Biochemist: A loop tyrosine stands out among the many acidic residues at this site on a Rieske domain-containing protein from Pseudomonadota.

The target sequence is: MAWIKVCPADALTASTFRVVENDDGDEILVARVGDEIYAVANECSHDRRGFEGGCIEDGQIVCPRHGARFCLKTGEVKAPPAYVDIEVYPVRIEDQWIEVEEEPL

The starting design, an 85-residue helical minibinder, is: LDEMAKFLYQRGQVNQEVRALFRKLFYYSRYSPEFDQLVEQYWQQFQQNAGNQQQIRQILQQFQQEAQQLIERFERRRRRRRRRR

The predicted pose of the binder on its target:
Amino acid sequence: MAWIKVCPADALTASTFRVVENDDGDEILVARVGDEIYAVANECSHDRRGFEGGCIEDGQIVCPRHGARFCLKTGEVKAPPAYVDIEVYPVRIEDQWIEVEEEPL
Amino acid sequence: LDEMAKFLYQRGQVNQEVRALFRKLFYYSRYSPEFDQLVEQYWQQFQQNAGNQQQIRQILQQFQQEAQQLIERFERRRRRRRRRR
């Protein structure tokens, strides 16, 4: 199983996210919520576009275009117009770096 | 896929297995048109039978079987590509 370096652990501030790309071209959104770090697919299931320009509210990533919401912990869709969950990726801190696994759970 | 998921949610037909299947179909659809083609085939069948709850359940069972088989075949192909270089 391959891991991708995202950023130093202290560089990801509360309620912010970074996007990284795996070897297959998949974009993975990595976000800090409180003391927890989560990773989900950077693709809204409604329109297949990334979440850039969106915000984090109540542990959810909010799509900037139509307001679909997904739980960052579980990938579960929480608000329309999306109806399909997105993938969740394993996250770890290794040598003070946040890393995500190449493949989702 | 999203329209089909909405249709099935509205009819009480989405359990945790179906939900997990939709997630995987969305994930794999970026890698092959086969997944969107399968979804469209079944979406047409669901629409043609919208007033028949029993038929919707039968169509959904068939969809689940075919979708899982497609996912498994694609996962085998994907593992081969990752090993080559």
């Amino acid at each position: 199983m391959a891991w991708i370096k995202v950023c130093p652990a202290d560089a990801l501030t509360a309620s912010t996210f970074r996007v990284v790309e795996n070897d297959d071209g998949d974009e993975i959104l990595v976000a800090r919520v409180g003391d927890e770090i989560y990773a989900v697919a950077n693709e809204c299931s409604h329109d297949r576009r990334g979440f850039e320009g969106g915000c984090i509210e109540d542990g959810q990533i909010v799509c900037p275009r139509h307001g679909a919401r997904f739980c960052l912990k579980t990938g579960e869709v929480k608000a329309p117009p999306a109806y399909v969950d997105i993938e969740v990726y394993p996250v770890r801190i290794e040598d003070q770096w946040i890393e995500v696994e190449e493949e989702p759970l | 896929l999203d329209e089909m998921a909405k249709f099935l949610y509205q009819r009480g037909q989405v359990n945790q297995e179906v939900r997990a299947l939709f997630r995987k179909l969305f994930y794999y659809s970026r890698y092959s048109p086969e997944f969107d083609q399968l979804v469209e085939q079944y979406w047409q069948q669901f629409q043609q039978n919208a007033g028949n709850q029993q038929q919707i359940r039968q169509i959904l069972q068939q969809f689940q079987q075919e979708a899982q088989q497609l996912i498994e075949r694609f996962e085998r192909r994907r593992r081969r590509r990752r090993r080559r270089r």

Structural biologist: That tyrosine is the target's Y83, and binder helix 1 lies against it. The structures and effects on binding are presumably sensible estimates from a prediction model, and none is a measurement.

Biochemist: Each step mutates the best binder so far, the parent sequence. What does D36E do?

Structural biologist: It is predicted to be tolerated, and the parent sequence stays. In helix 3, D36 forms a salt bridge with the target's R48. The longer glutamate hardly meets that arginine, suggesting the bridge is dispensable.

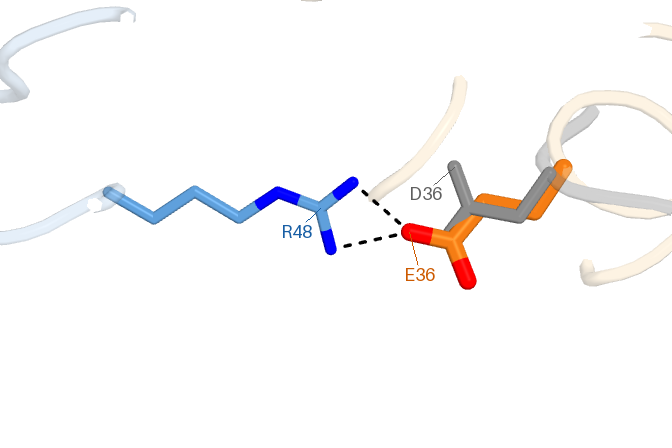
D36E beside target R48, with the old side chain gray, the new one orange and target residues blue. Here and below, any dashes link polar atoms that lie close in one sampled model; the text follows the consensus of the predictions, so the two can differ.

Biochemist: And Y31K, in helix 2?

Structural biologist: That is predicted to strengthen binding, so it enters the parent sequence. The tyrosine rests against target D24 and hydrogen bonds to D26, whereas lysine forms salt bridges with both. A positive charge probably suits this acidic pair better. Nearby, binder R23 and K24 lose their bridges to target E87, and R23 pairs with D85 instead.

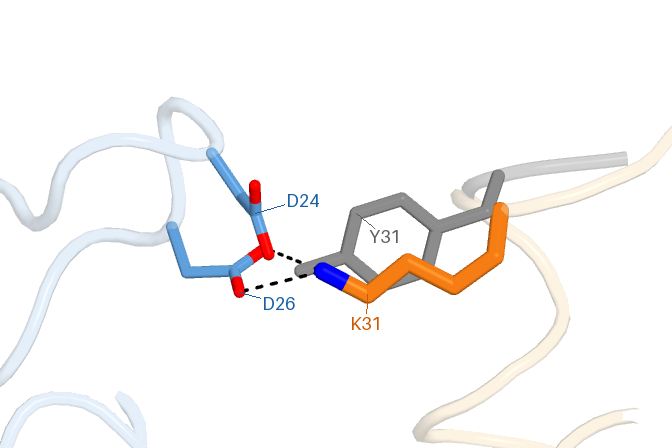
Y31K with target D24 and D26.

Biochemist: What about K6R?

Structural biologist: The predicted effect is neutral, so it is not kept. Either side chain lies against target Y83 from helix 1, and arginine finds no new partner.

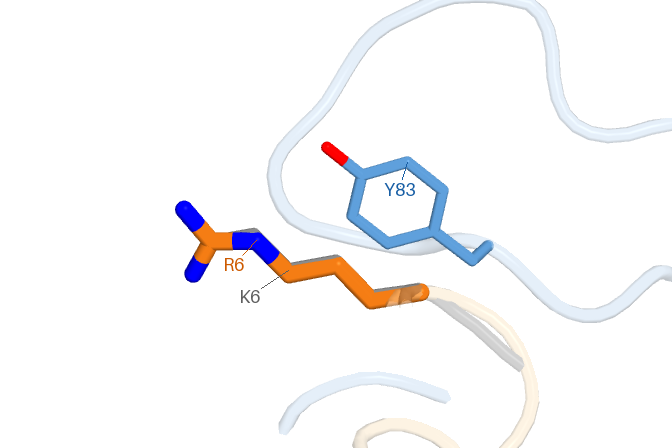
K6R beside target Y83.

Biochemist: How does Y9H fare?

Structural biologist: Predicted binding is about the same, and Y9 stays. The smaller ring preserves this helix 1 contact with target Y83. A salt bridge appears between binder R85 and target E103, without evident benefit.

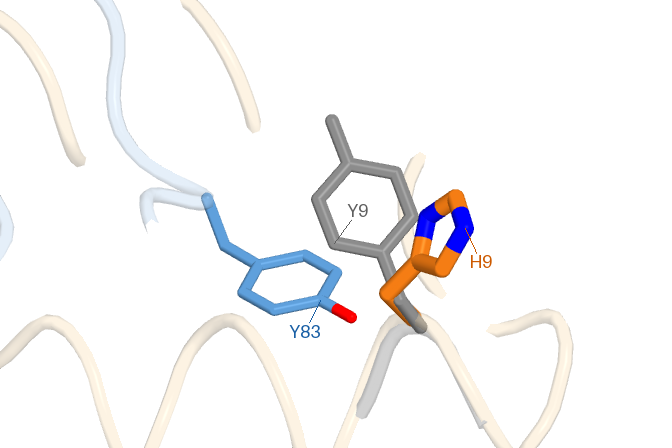
Y9H beside target Y83.

Biochemist: What happens with K6M and R78L together?

Structural biologist: The pair is predicted to be tolerated, but is not adopted. Methionine still leans on target Y83, so that contact seems not to need a charge. In helix 4, leucine gives up R78's salt bridge to target E103 and makes no lasting contact.

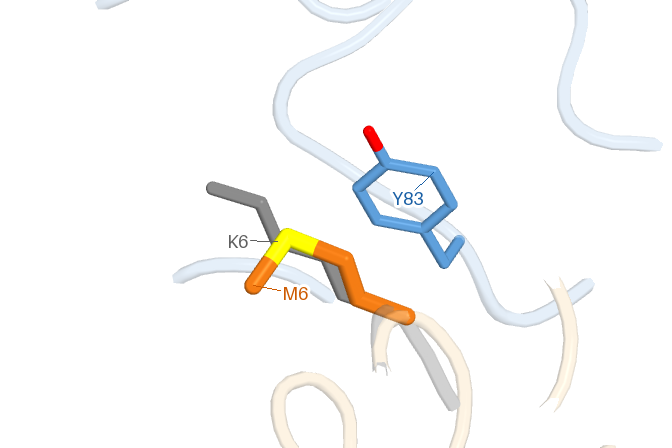
K6M beside target Y83.

Biochemist: And Y27H?

Structural biologist: Little change is predicted, so the parent sequence stands. Both rings sit against target E87 and P104 from helix 2. Surrounding salt bridges rearrange, with binder R23 switching from target D85 to E87, for no apparent net gain.

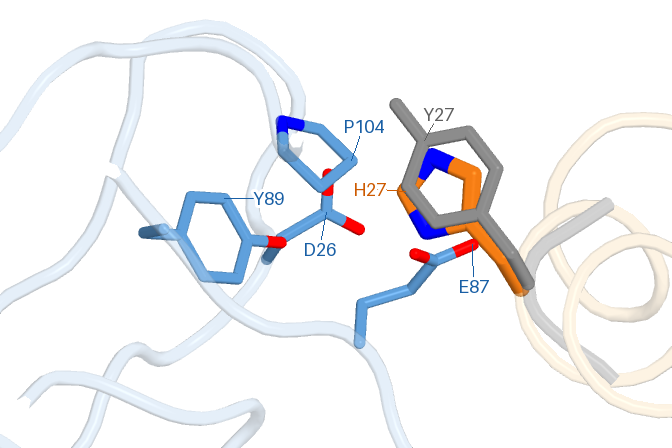
Y27H among target D26, E87, Y89 and P104.

Biochemist: What comes of R23Y with R82T?

Structural biologist: The predicted effect is negative, and both are dropped. In helix 2, tyrosine hydrogen bonds to the target backbone at V88 and L105, but sacrifices R23's salt bridge to D85 and its bond to the T74 backbone. In helix 4, threonine loses R82's bridge to target E103. Removing positive charges from an acidic interface may be the cost, though neither mutation can be blamed alone.

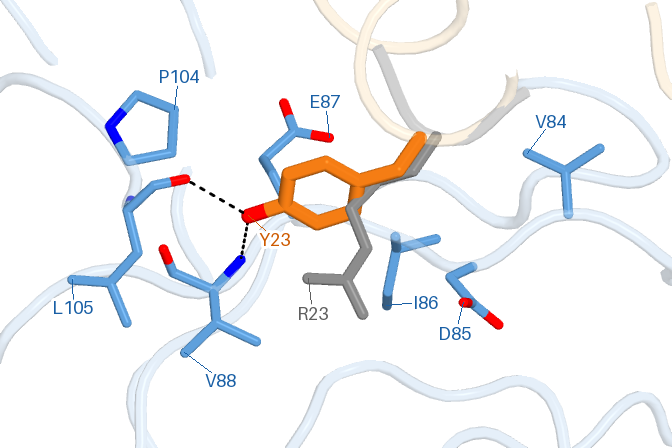
R23Y with target D85, I86, E87, V88 and L105.

Biochemist: How about R19Q with R30D, both in helix 2?

Structural biologist: They are predicted to weaken binding greatly and are discarded. Glutamine trades R19's salt bridge with target D85 for a hydrogen bond to the Y83 backbone. R30 pairs with target E43, whereas aspartate puts a negative charge near both E43 and D26. Binder D2 also loses packing around target Y83. Repulsion is a plausible cause, but this step does not separate the mutations.

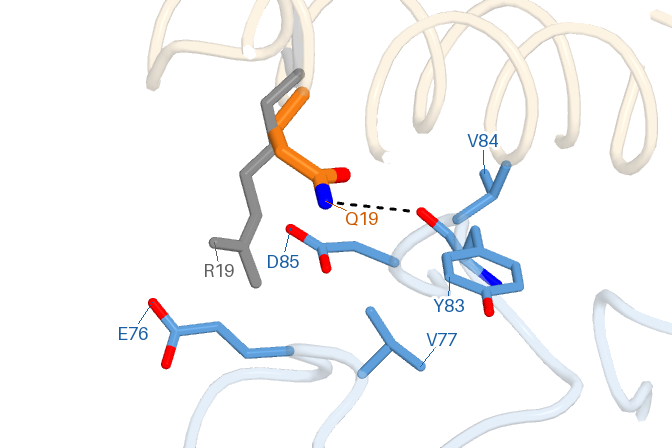
R19Q with target E76, Y83, V84 and D85.

Biochemist: What does F22Y do?

Structural biologist: It is predicted to be damaging, so F22 stays. Either ring reaches from helix 2 to target V84, and the contacts do not explain the difference. Perhaps the added hydroxyl is poorly accommodated beside a nonpolar side chain.

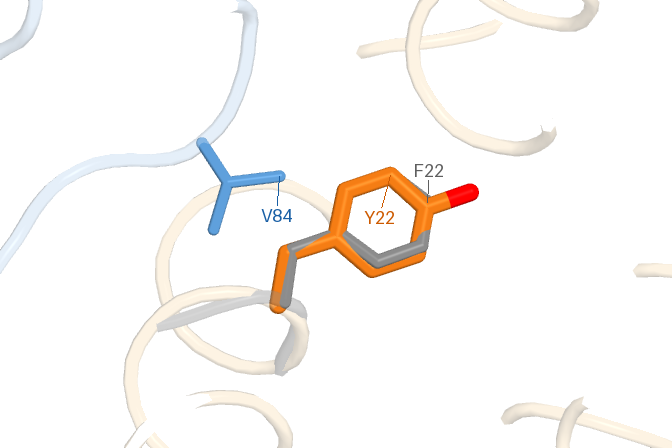
F22Y beside target V84.

Biochemist: And Q53D?

Structural biologist: The predicted effect is negligible, and it is left out. Neither side chain at this helix 4 position makes sustained contact with the target.

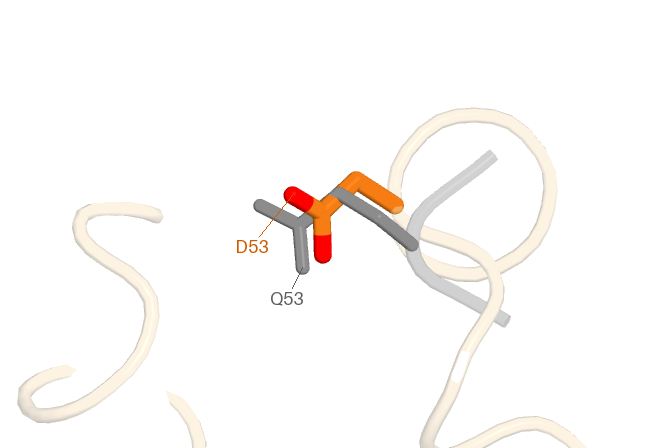
Q53D, with no target residue near enough to draw.

Biochemist: What about D2N together with Y27H?

Structural biologist: This step is predicted to be advantageous, and both mutations join the parent sequence. In helix 1, D2 hydrogen bonds to target H46 and the backbone of Y83 and V84. Asparagine bonds to the backbone of P81 and Y83. Its amide can donate as well as accept hydrogen bonds, which may suit this loop. H27 keeps the contacts with target E87 and P104, and binder R78 gains a bridge to target D24. Since Y27H alone is neutral, D2N is the likelier contributor, though the two could cooperate.

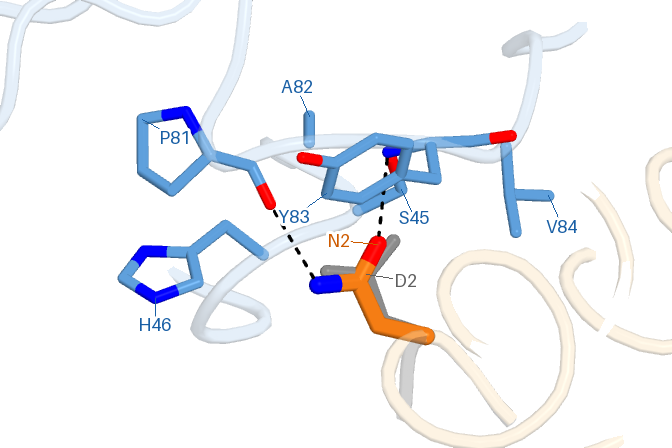
D2N with target S45, H46, P81, A82, Y83 and V84.

Biochemist: How does R78L fare by itself?

Structural biologist: It is predicted to be tolerated, without earning a place. Leucine loses the salt bridges to target D24 and E103, and binder K31 also lets go of D24. Binder R82 still pairs with both acids, which may make R78 redundant.

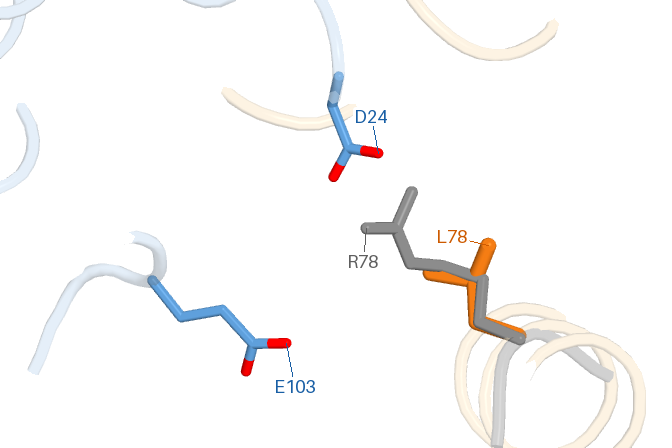
R78L with target D24 and E103.

Biochemist: And F22L with Q37R?

Structural biologist: Predicted binding barely moves, so neither is kept. Leucine only grazes target V84, where phenylalanine lies against it, and position 37 in helix 3 has no regular target partner either way. In this pairing, an aromatic ring at 22 appears unnecessary.

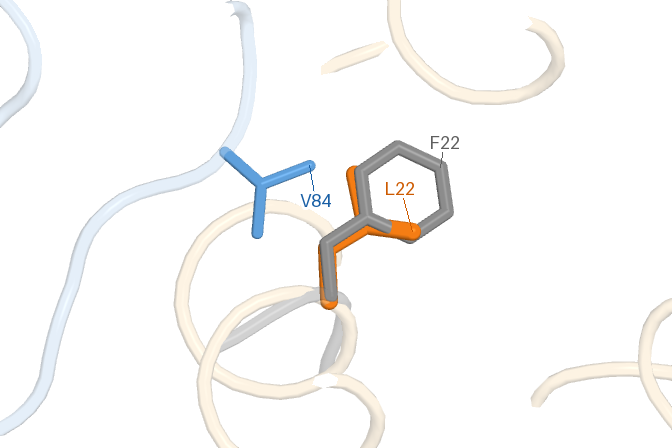
F22L beside target V84.

Biochemist: What about K6R with Q41R?

Structural biologist: Their predicted effect is neutral, leaving the parent sequence unchanged. Arginine at 6 meets target Y83 as lysine does, while neither residue at 41, in helix 3, engages the target.

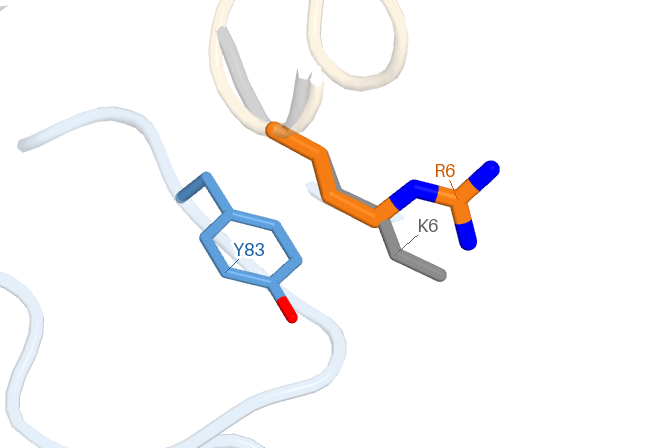
K6R next to target Y83.

Biochemist: What follows from H27M?

Structural biologist: It is predicted to weaken binding, so histidine remains. Methionine touches the same target residues, E87 and P104, although binder R78 loses its bridge to target E103. The local contacts offer little explanation. As tyrosine and histidine perform alike, a flat ring with a polar group may fit better than a flexible thioether.

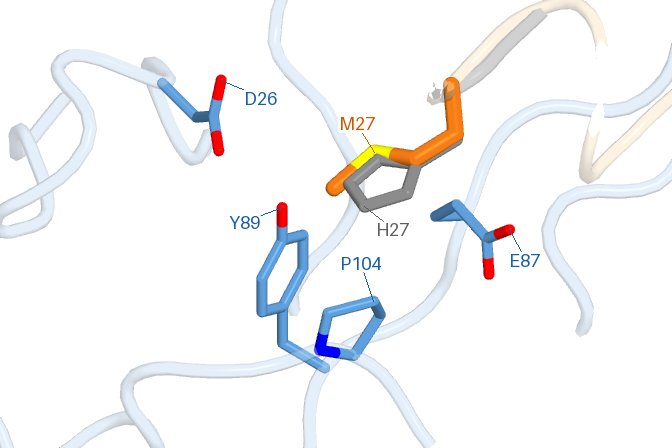
H27M among target D26, E87, Y89 and P104.

Biochemist: And N2L?

Structural biologist: The predicted effect is strongly negative, and N2 stays. Leucine lies against target S45, H46 and V84, but its side chain cannot hydrogen bond to the P81 and Y83 backbone. Binder L1 and A5 also lose their respective contacts with target V84 and Y83. Hydrogen bonds, from either aspartate or asparagine, probably seat the start of helix 1.

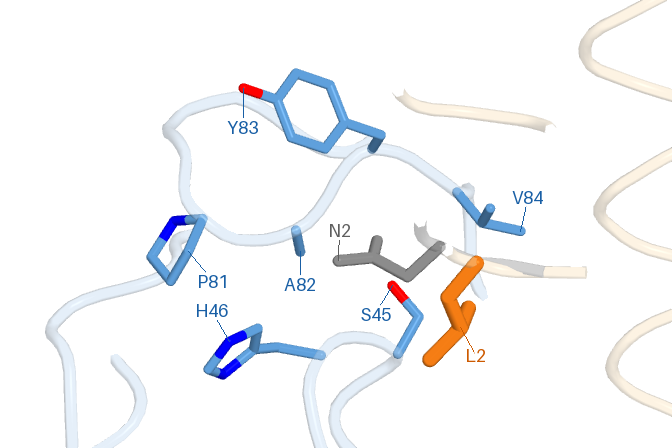
N2L with target S45, H46, P81, A82, Y83 and V84.

Biochemist: Which design comes out best overall?

Structural biologist: The one carrying D2N, Y27H and Y31K, which together are predicted to be highly advantageous over the start. Its interface is modelled with confidence.

Its sequence is: LNEMAKFLYQRGQVNQEVRALFRKLFHYSRKSPEFDQLVEQYWQQFQQNAGNQQQIRQILQQFQQEAQQLIERFERRRRRRRRRR

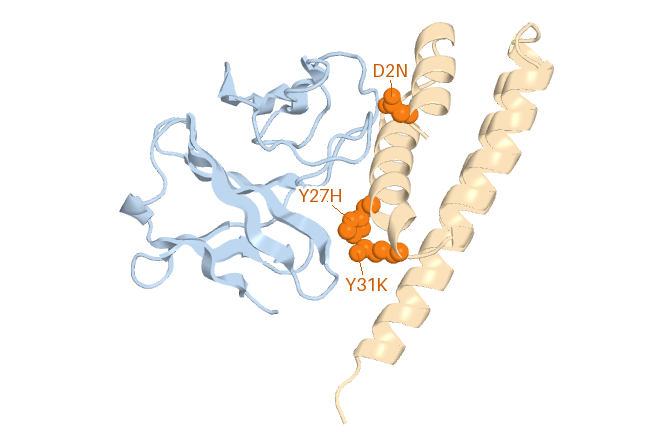
The final complex, with the target pale blue, the binder pale orange and the side chains changed by D2N, Y27H and Y31K as orange spheres.

Biochemist: So what does this target want from a binder?

Structural biologist: The predictions favor a hydrogen-bonding side chain at binder position 2, apparently best an asparagine, for the target's P81 and Y83 backbone, and lysine at 31 for D24 and D26. Binder A5, K6 and Y9 cover target Y83, with some latitude at 6 and 9. Position 22 prefers a nonpolar residue near target V84, and 27 prefers histidine or tyrosine. Binder F26 also lies against target V84 and I86, though no step tests it.

Binder arginines 19, 23, 30 and 82 face the target's D85, E87, E43 and E103 and look worth keeping, although that evidence comes from paired mutations. The predictions argue against leucine at 2, tyrosine at 22, methionine at 27 and, probably, a negative charge at 30.